# A nanobody against a DUF4440 domain-containing protein

The surface covered by this nanobody (VHH) had two parts: the target's N-terminus, where a helix began, and a strand running into a loop, with part of another strand alongside. The target was a DUF4440 domain-containing protein from Valvatida, and its sequence may represent a single domain.

Target: MEGAKAAIEAKKAEWKRHFEENNLKAIGEIYAVDCKLLPHGKPTVHGRHDIPDGLKELRMKGTTSLSWETDELGPMTGNGDVIFELGNYKFLKSDGSSVTEGKHVVIWKKASNGYEMYIDIFNENK

Starting binder: QVQLQESGGGLVQAGGSLRLSCAASGNIFSRYSMGWYRQAPGKEREFVAAINSLGMTFYADSVKGRFTISRDNAKNTVYLQMNSLKPEDTAVYYCASNLDEYWGQGTQVTVSS

Predicted complex (target, then binder):
């Protein structure tokens, strides 16, 4: 399990960078092939290839960036193959003001390139 | 931020027991996963045990059945009860939170044959 926090933070930094670059297709590569994205107020998105469509509404609301705060990062298996994350997020405009804020749960699965998002649910506070 | 301080290490004969404690500062300890790692001289640090906020516990194969991790959220403390100690358990034991996000300073455990 040592190094898992750093590996997951690296993937979150990639996610943020790709989102800021408006490269939603590249964000999909952070997810497992058979992932599930559960966006606030929308049906479940199934599979990596549909992640870009599942995220595009956030871009249309004027969101250009985001920030995260992790509450817990904990094991679900003794070998670190499955890690859960509880945390908070803010979707931000270019001026740094908040478009929306919420909380999320991510189930990470270990893969050859570090960790991949297997289940990602987020839900607005309002 | 979280500060972690281990205690309870020492010298013990093989077959003996020790109880390690890790006191955490901060007002949200109950929300964190906590764990123990160890590092013997000349070796890489290795996982020993973990407990998540749900109370689920996990152990390295080398310590299963001998070591027990527990937490007391009222005291902001995680414990490692180490029974049936072996010379190969000799190491510096580290407490960590949220996998490997925050680390304590370590406490020495020496098991003599």
């Amino acid at each position: 399990m040592e190094g898992a926090k750093a590996a997951i933070e690296a993937k979150k930094a990639e996610w943020k960078r790709h989102f800021e670059e408006n490269n939603l297709k590249a964000i999909g590569e952070i997810y497992a092939v058979d992932c599930k994205l559960l966006p606030h107020g929308k049906p479940t998105v199934h599979g990596r290839h549909d992640i870009p469509d599942g995220l595009k509404e956030l871009r249309m609301k004027g969101t250009t960036s985001l920030s995260w705060e992790t509450d817990e990062l904990g094991p679900m298996t003794g070998n670190g193959d499955v890690i859960f994350e509880l945390g908070n997020y803010k979707f931000l405009k270019s001026d740094g003001s908040s478009v929306t804020e919420g909380k999320h749960v991510v189930i990470w699965k270990k893969a050859s390139n570090g960790y991949e998002m297997y289940i990602d649910i987020f839900n607005e506070n309002k | 931020q979280v500060q972690l301080q281990e205690s309870g290490g020492g010298l013990v004969q093989a077959g003996g027991s020790l109880r390690l404690s890790c006191a955490a500062s901060g007002n949200i300890f109950s929300r964190y996963s906590m764990g123990w790692y160890r590092q013997a001289p000349g070796k890489e640090r290795e996982f020993v045990a973990a407990i998540n906020s749900l109370g689920m516990t996990f152990y390295a194969d080398s310590v299963k059945g001998r070591f027990t991790i527990s937490r007391d959220n009222a005291k902001n403390t995680v414990y490692l009860q180490m029974n049936s100690l072996k010379p190969e358990d000799t190491a510096v034991y580290y407490c960590a939170s949220n996998l490997d996000e925050y680390w304590g300073q370590g406490t020495q455990v020496t098991v003599s044959s």

Every structure, and every gain, loss or tie in binding, was computed rather than measured. Residues were numbered sequentially along each chain, not by an antibody scheme. Each variant was compared with the parent, the best design up to that point.

## The CDR3 loop and the base of CDR2

The replacement p.Leu99Asn, in CDR3, was predicted to render the binder far less potent at binding than the parent. Leu99 had rested against the target's Leu73, Gly74 and Ile83, whereas the asparagine variant could not be placed reliably on the target. A polar amide was probably a poor substitute on this nonpolar patch, where it would shed water with little in return.

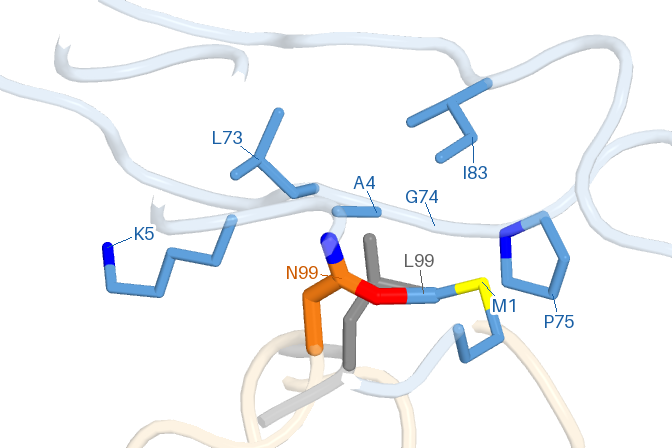
Close-up of p.Leu99Asn with target residues including Leu73, Gly74 and Ile83, showing the old side chain in gray, the new one in orange and the target in blue. Dashes in these pictures mark polar contacts in a single prediction; a bond that most other predictions lack is treated as absent in the text.

With p.Ala50Pro, in CDR2, the binder ranked about level with the parent in predicted binding. Alanine had only grazed the target's Pro75, while proline lay against both Pro75 and Met1. Binder Phe47 traded Met1 for Gly78 and Asn79, Ser33 lost a hydrogen bond to target Glu72, and Tyr37 left target Glu2. Gains and losses may have cancelled, and alanine was kept.

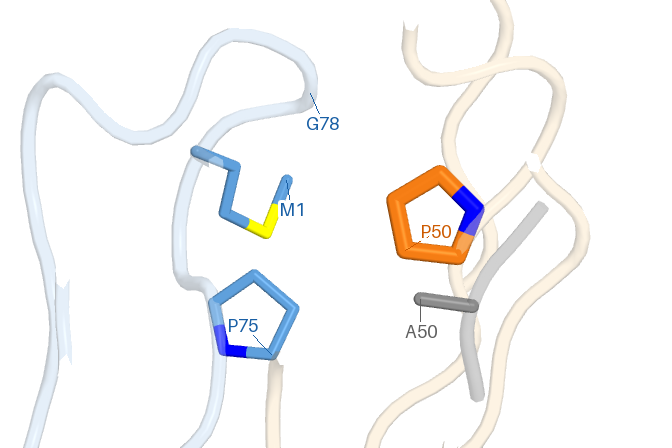
Close-up of p.Ala50Pro with target Met1, Pro75 and Gly78.

## The surroundings of the target's Glu72

Judged against the parent, p.Ser53Ala in CDR2 conferred diminished binding in the prediction. Ser53 had hydrogen-bonded to the target's Glu72 through both backbone and side chain, and no dependable pose emerged with alanine. Because alanine is serine without its hydroxyl, the result suggested that this donor to the carboxylate mattered.

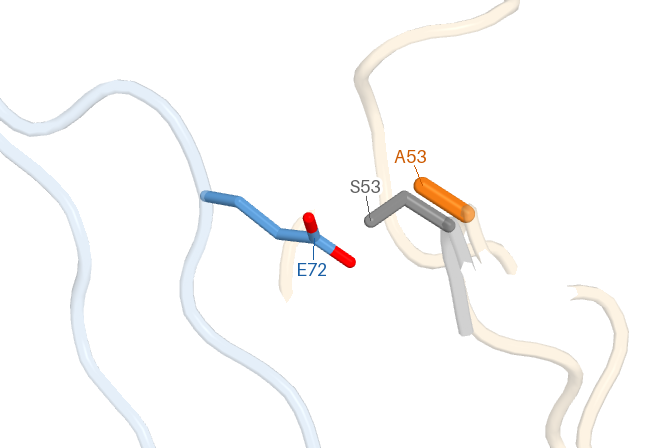
Close-up of p.Ser53Ala with target Glu72.

After p.Ser33Thr, in CDR1, the binder showed roughly the same computed affinity as the parent. Threonine preserved serine's backbone and side-chain hydrogen bonds to the target's Glu72 and added contact with Gly74. Elsewhere, some contacts formed, including binder Leu99 with target Met1, and others broke, including the salt bridge from binder Arg45 to target Glu2. An extra methyl seemed tolerable with the hydroxyl retained, but it was not adopted.

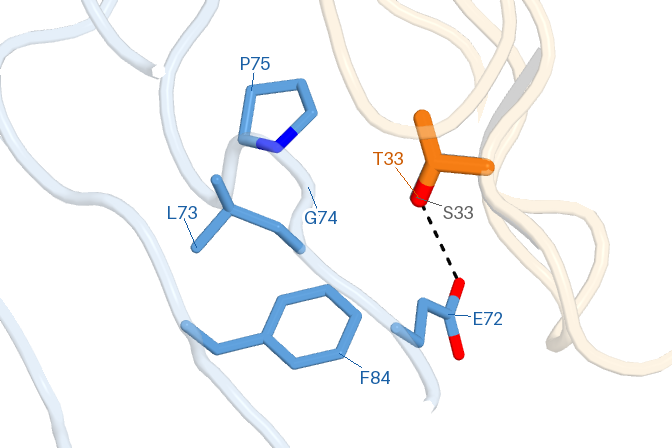
Close-up of p.Ser33Thr with target Glu72, Leu73, Gly74, Pro75 and Phe84.

Benchmarked against the parent, the p.Ser33Tyr variant ranked far lower for predicted binding. Serine's bonds to the target's Glu72 gave way to a complex with no reliable arrangement. Tyrosine also has a hydroxyl, but carries it beyond a large ring, probably too far out for a site that accommodated serine and threonine.

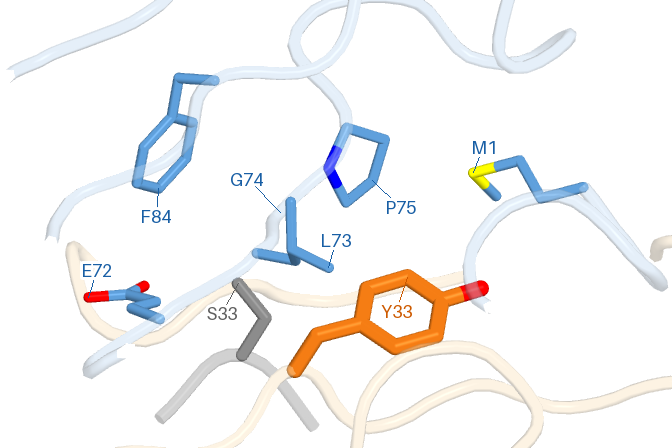
Close-up of p.Ser33Tyr with target residues including Glu72, Gly74 and Phe84.

The complex bearing p.Arg31His, in CDR1, was predicted to be about as tight as the parent's. Both side chains made only marginal contact with the target's Asp71 and Glu72. Arginine's full positive charge therefore appeared dispensable despite these acids, although it stayed in the parent.

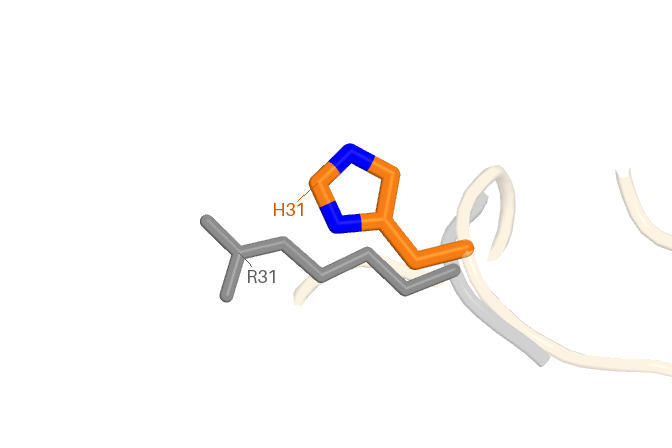
Close-up of p.Arg31His, with no target residue near enough to be drawn.

## The target's loop, strand and N-terminus

The replacement p.Phe58Ile, in CDR2, was predicted to make the binder more potent at binding than the parent. Phenylalanine had spanned the target's Pro75, Met76, Thr77 and Gly78, while isoleucine covered only Met76 and Thr77. Binder Phe47 took up Pro75 and Gly78, and Ser33 gained packing against target Glu72, although Tyr37 left Glu2 and Asn52 lost its hydrogen bond to the Pro75 backbone. The smaller side chain may have let its neighbours settle better against the loop. This variant became the parent.

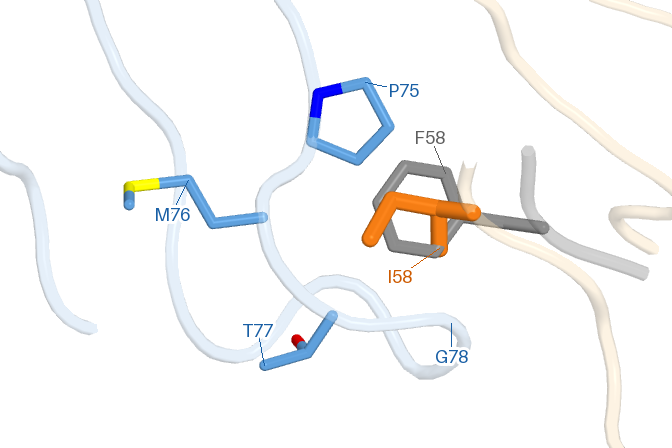
Close-up of p.Phe58Ile with target Pro75, Met76, Thr77 and Gly78.

With p.Ser33Tyr, now on the Ile58 background, the binder fell far below the parent in predicted binding. Ser33 had both packed against and hydrogen-bonded to the target's Glu72, and tyrosine again left the pose uncertain. The change at binder position 58 had apparently made no room for a ring here.

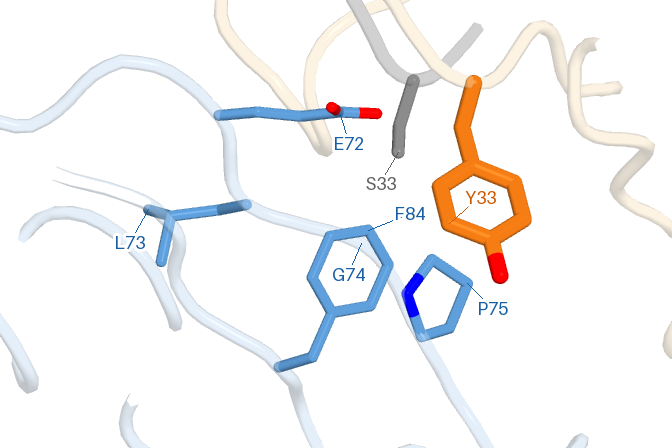
Close-up of p.Ser33Tyr with target Glu72, Leu73, Gly74, Pro75 and Phe84.

Compared with the parent, p.Asp100Arg in CDR3 conferred greatly diminished computed binding. Asp100 had touched the target's Glu2 and hydrogen-bonded to the backbone of Gly3, Ala4 and Lys5, at the start of the helix. The arginine variant found no convincing placement. A helix's first turn exposes backbone NH groups that suit a short carboxylate. Arginine could not accept those bonds, and its charge may also have been unwelcome near Lys5.

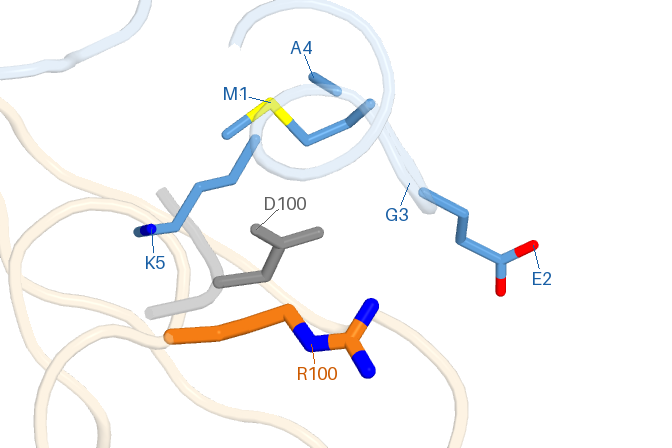
Close-up of p.Asp100Arg with target Met1, Glu2, Gly3, Ala4 and Lys5.

After p.Ser53Tyr, the binder showed a large loss in predicted affinity relative to the parent. Serine's hydrogen bonds to the target's Glu72 could not be traced in the variant, whose pose was unresolved. Alanine had lacked a hydroxyl altogether; tyrosine probably held one in the wrong place and added bulk.

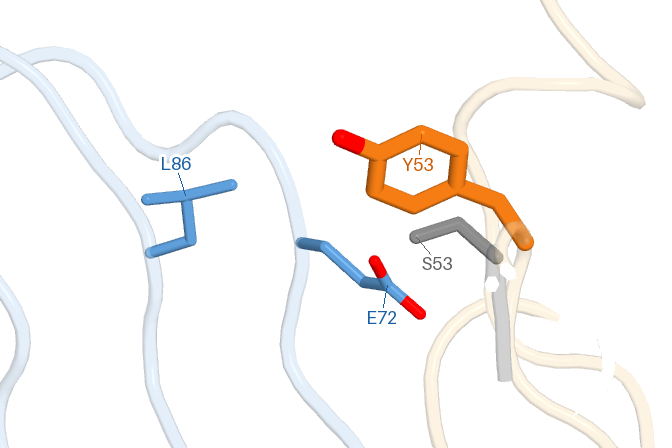
Close-up of p.Ser53Tyr with target Glu72 and Leu86.

Set against the parent, the p.Leu99Phe variant ranked much lower for computed binding. In this parent, Leu99 contacted the target's Met1, Leu73, Gly74, Pro75 and Ile83, and its backbone hydrogen-bonded to that of Leu73. Phenylalanine yielded no trustworthy model of the complex. Together with the asparagine result, this suggested that the site required both nonpolar character and a shape like leucine's.

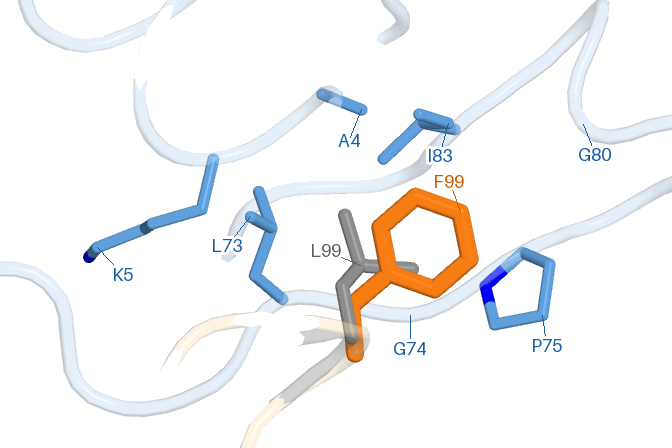
Close-up of p.Leu99Phe with target residues including Leu73, Gly74, Pro75 and Ile83.

The complex bearing p.Ile58Val was predicted to be tighter than the parent's. Valine, one carbon smaller, touched the same target residues, Met76 and Thr77, while binder Glu101 lost its salt bridge to target Lys5. These contacts did not explain the gain, though it continued the trend toward smaller nonpolar side chains here. Val58 was carried forward.

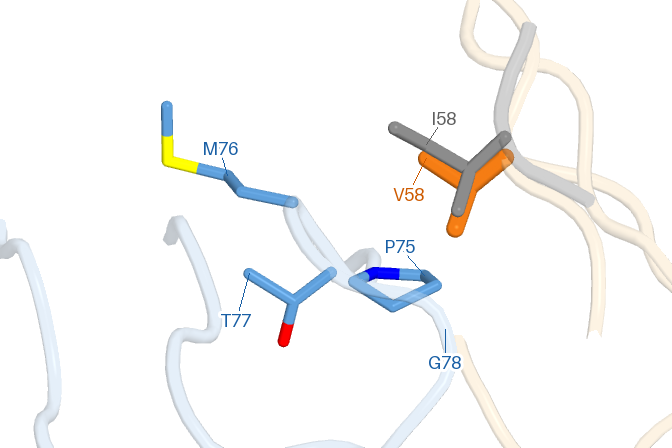
Close-up of p.Ile58Val with target Pro75, Met76, Thr77 and Gly78.

## CDR1 and CDR2 beside the target's acidic pair

The replacement p.Arg31Asn left the binder about as potent as the parent in predicted binding. Like arginine, asparagine scarcely reached the target's Asp71 and Glu72. As with histidine, a different polar side chain seemed acceptable at the rim, and Arg31 remained.

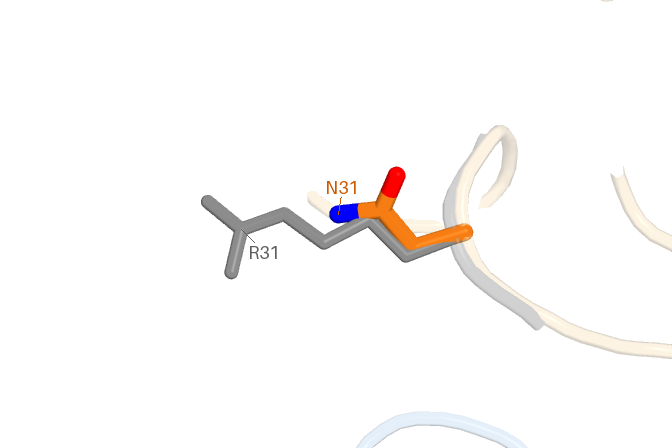
Close-up of p.Arg31Asn, with no target residue within drawing distance.

With p.Ser53Val, the binder ranked far below the parent in computed binding. Serine's bonds to the target's Glu72 disappeared, and valine made no lasting contact. Binder Ser33 also lost its backbone bond and packing with Glu72, and Asn52 left target Phe84. A new salt bridge from binder Arg31 to target Asp71, and contact between Tyr32 and Glu72, evidently did not compensate. Removing the hydroxyl and adding a branch seemed to disturb the surrounding network.

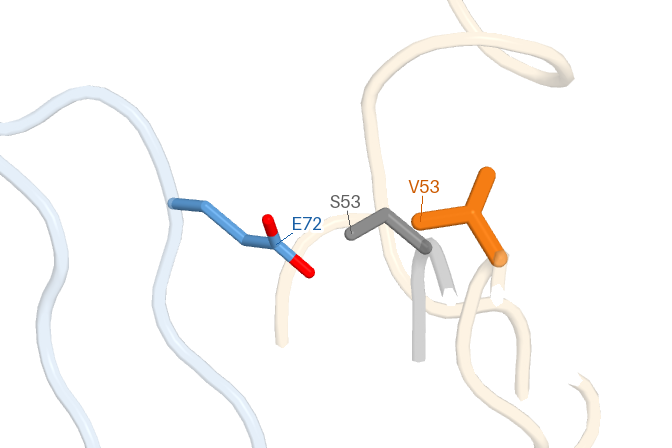
Close-up of p.Ser53Val with target Glu72.

Judged against the parent, p.Arg31Tyr conferred weaker predicted binding. Tyrosine, like arginine, only brushed the target's Asp71 and Glu72, and binder Leu99 gained contact with target Lys5. Nothing in these contacts accounted for the decline, but the position was not indifferent to every replacement.

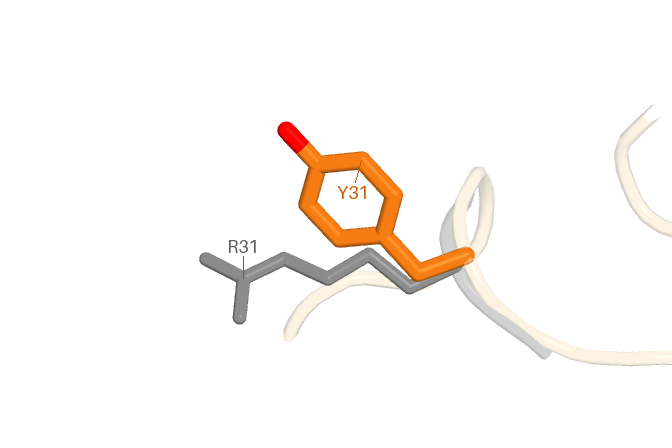
Close-up of p.Arg31Tyr, with no target residue close enough to appear.

After p.Tyr32Arg, in CDR1, the binder showed a gain in computed affinity over the parent. Neither side chain did more than graze the target's Asp71 and Glu72. Binder Leu99 gained contact with target Lys5, but that had also happened with p.Arg31Tyr, so it offered little explanation. Longer-range attraction between arginine and the two acids was plausible, although no salt bridge appeared. The replacement was kept.

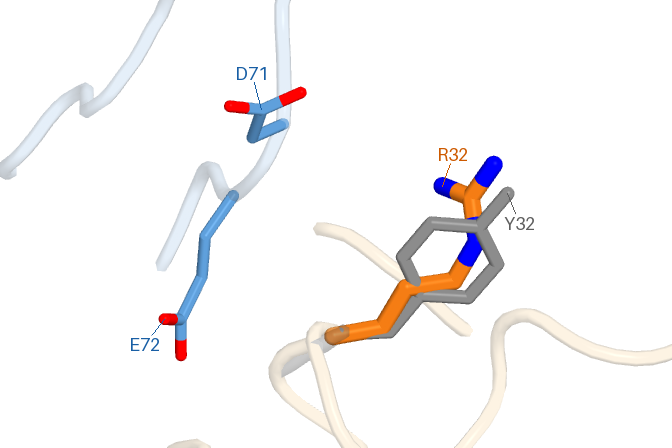
Close-up of p.Tyr32Arg with target Asp71 and Glu72.

## The whole interface

The best design differed from the start by p.Tyr32Arg/p.Phe58Val. It ranked far higher in predicted binding, and its interface was modelled with confidence.

Final binder: QVQLQESGGGLVQAGGSLRLSCAASGNIFSRRSMGWYRQAPGKEREFVAAINSLGMTVYADSVKGRFTISRDNAKNTVYLQMNSLKPEDTAVYYCASNLDEYWGQGTQVTVSS

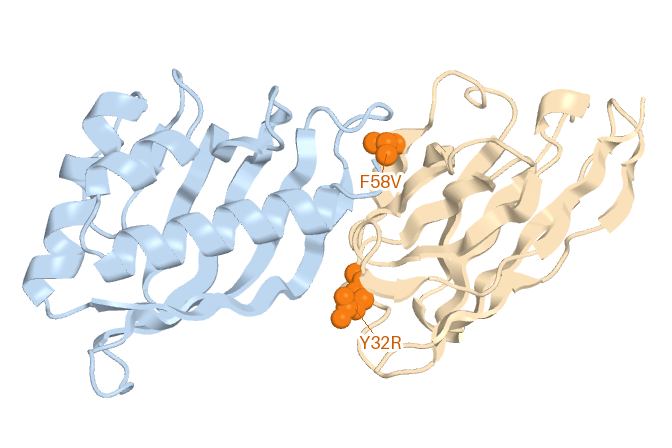
The final complex, with the target in pale blue, the binder in pale orange and the side chains that differ from the start as orange spheres.

Against this target, the predictions favored small hydroxyl side chains facing Glu72: serine at binder position 53, and serine or threonine at 33. They favored leucine at 99 on the patch around target Leu73 and Ile83, and aspartate at 100 beside the start of the helix. Binder Asn98 bonded to the strand's backbone, and framework residues Tyr37, Arg45, Phe47 and Trp103 covered target Met1 and Glu2, though none was varied.

Against the target's loop, the predictions preferred a small, branched, nonpolar residue at binder position 58, with valine ahead of isoleucine and phenylalanine. Near the acidic pair, they preferred arginine to tyrosine at 32 and tolerated arginine, histidine or asparagine at 31. They disfavored tyrosine at 31, 33 or 53, loss of the hydroxyl at 53, asparagine or phenylalanine at 99, and charge reversal at 100.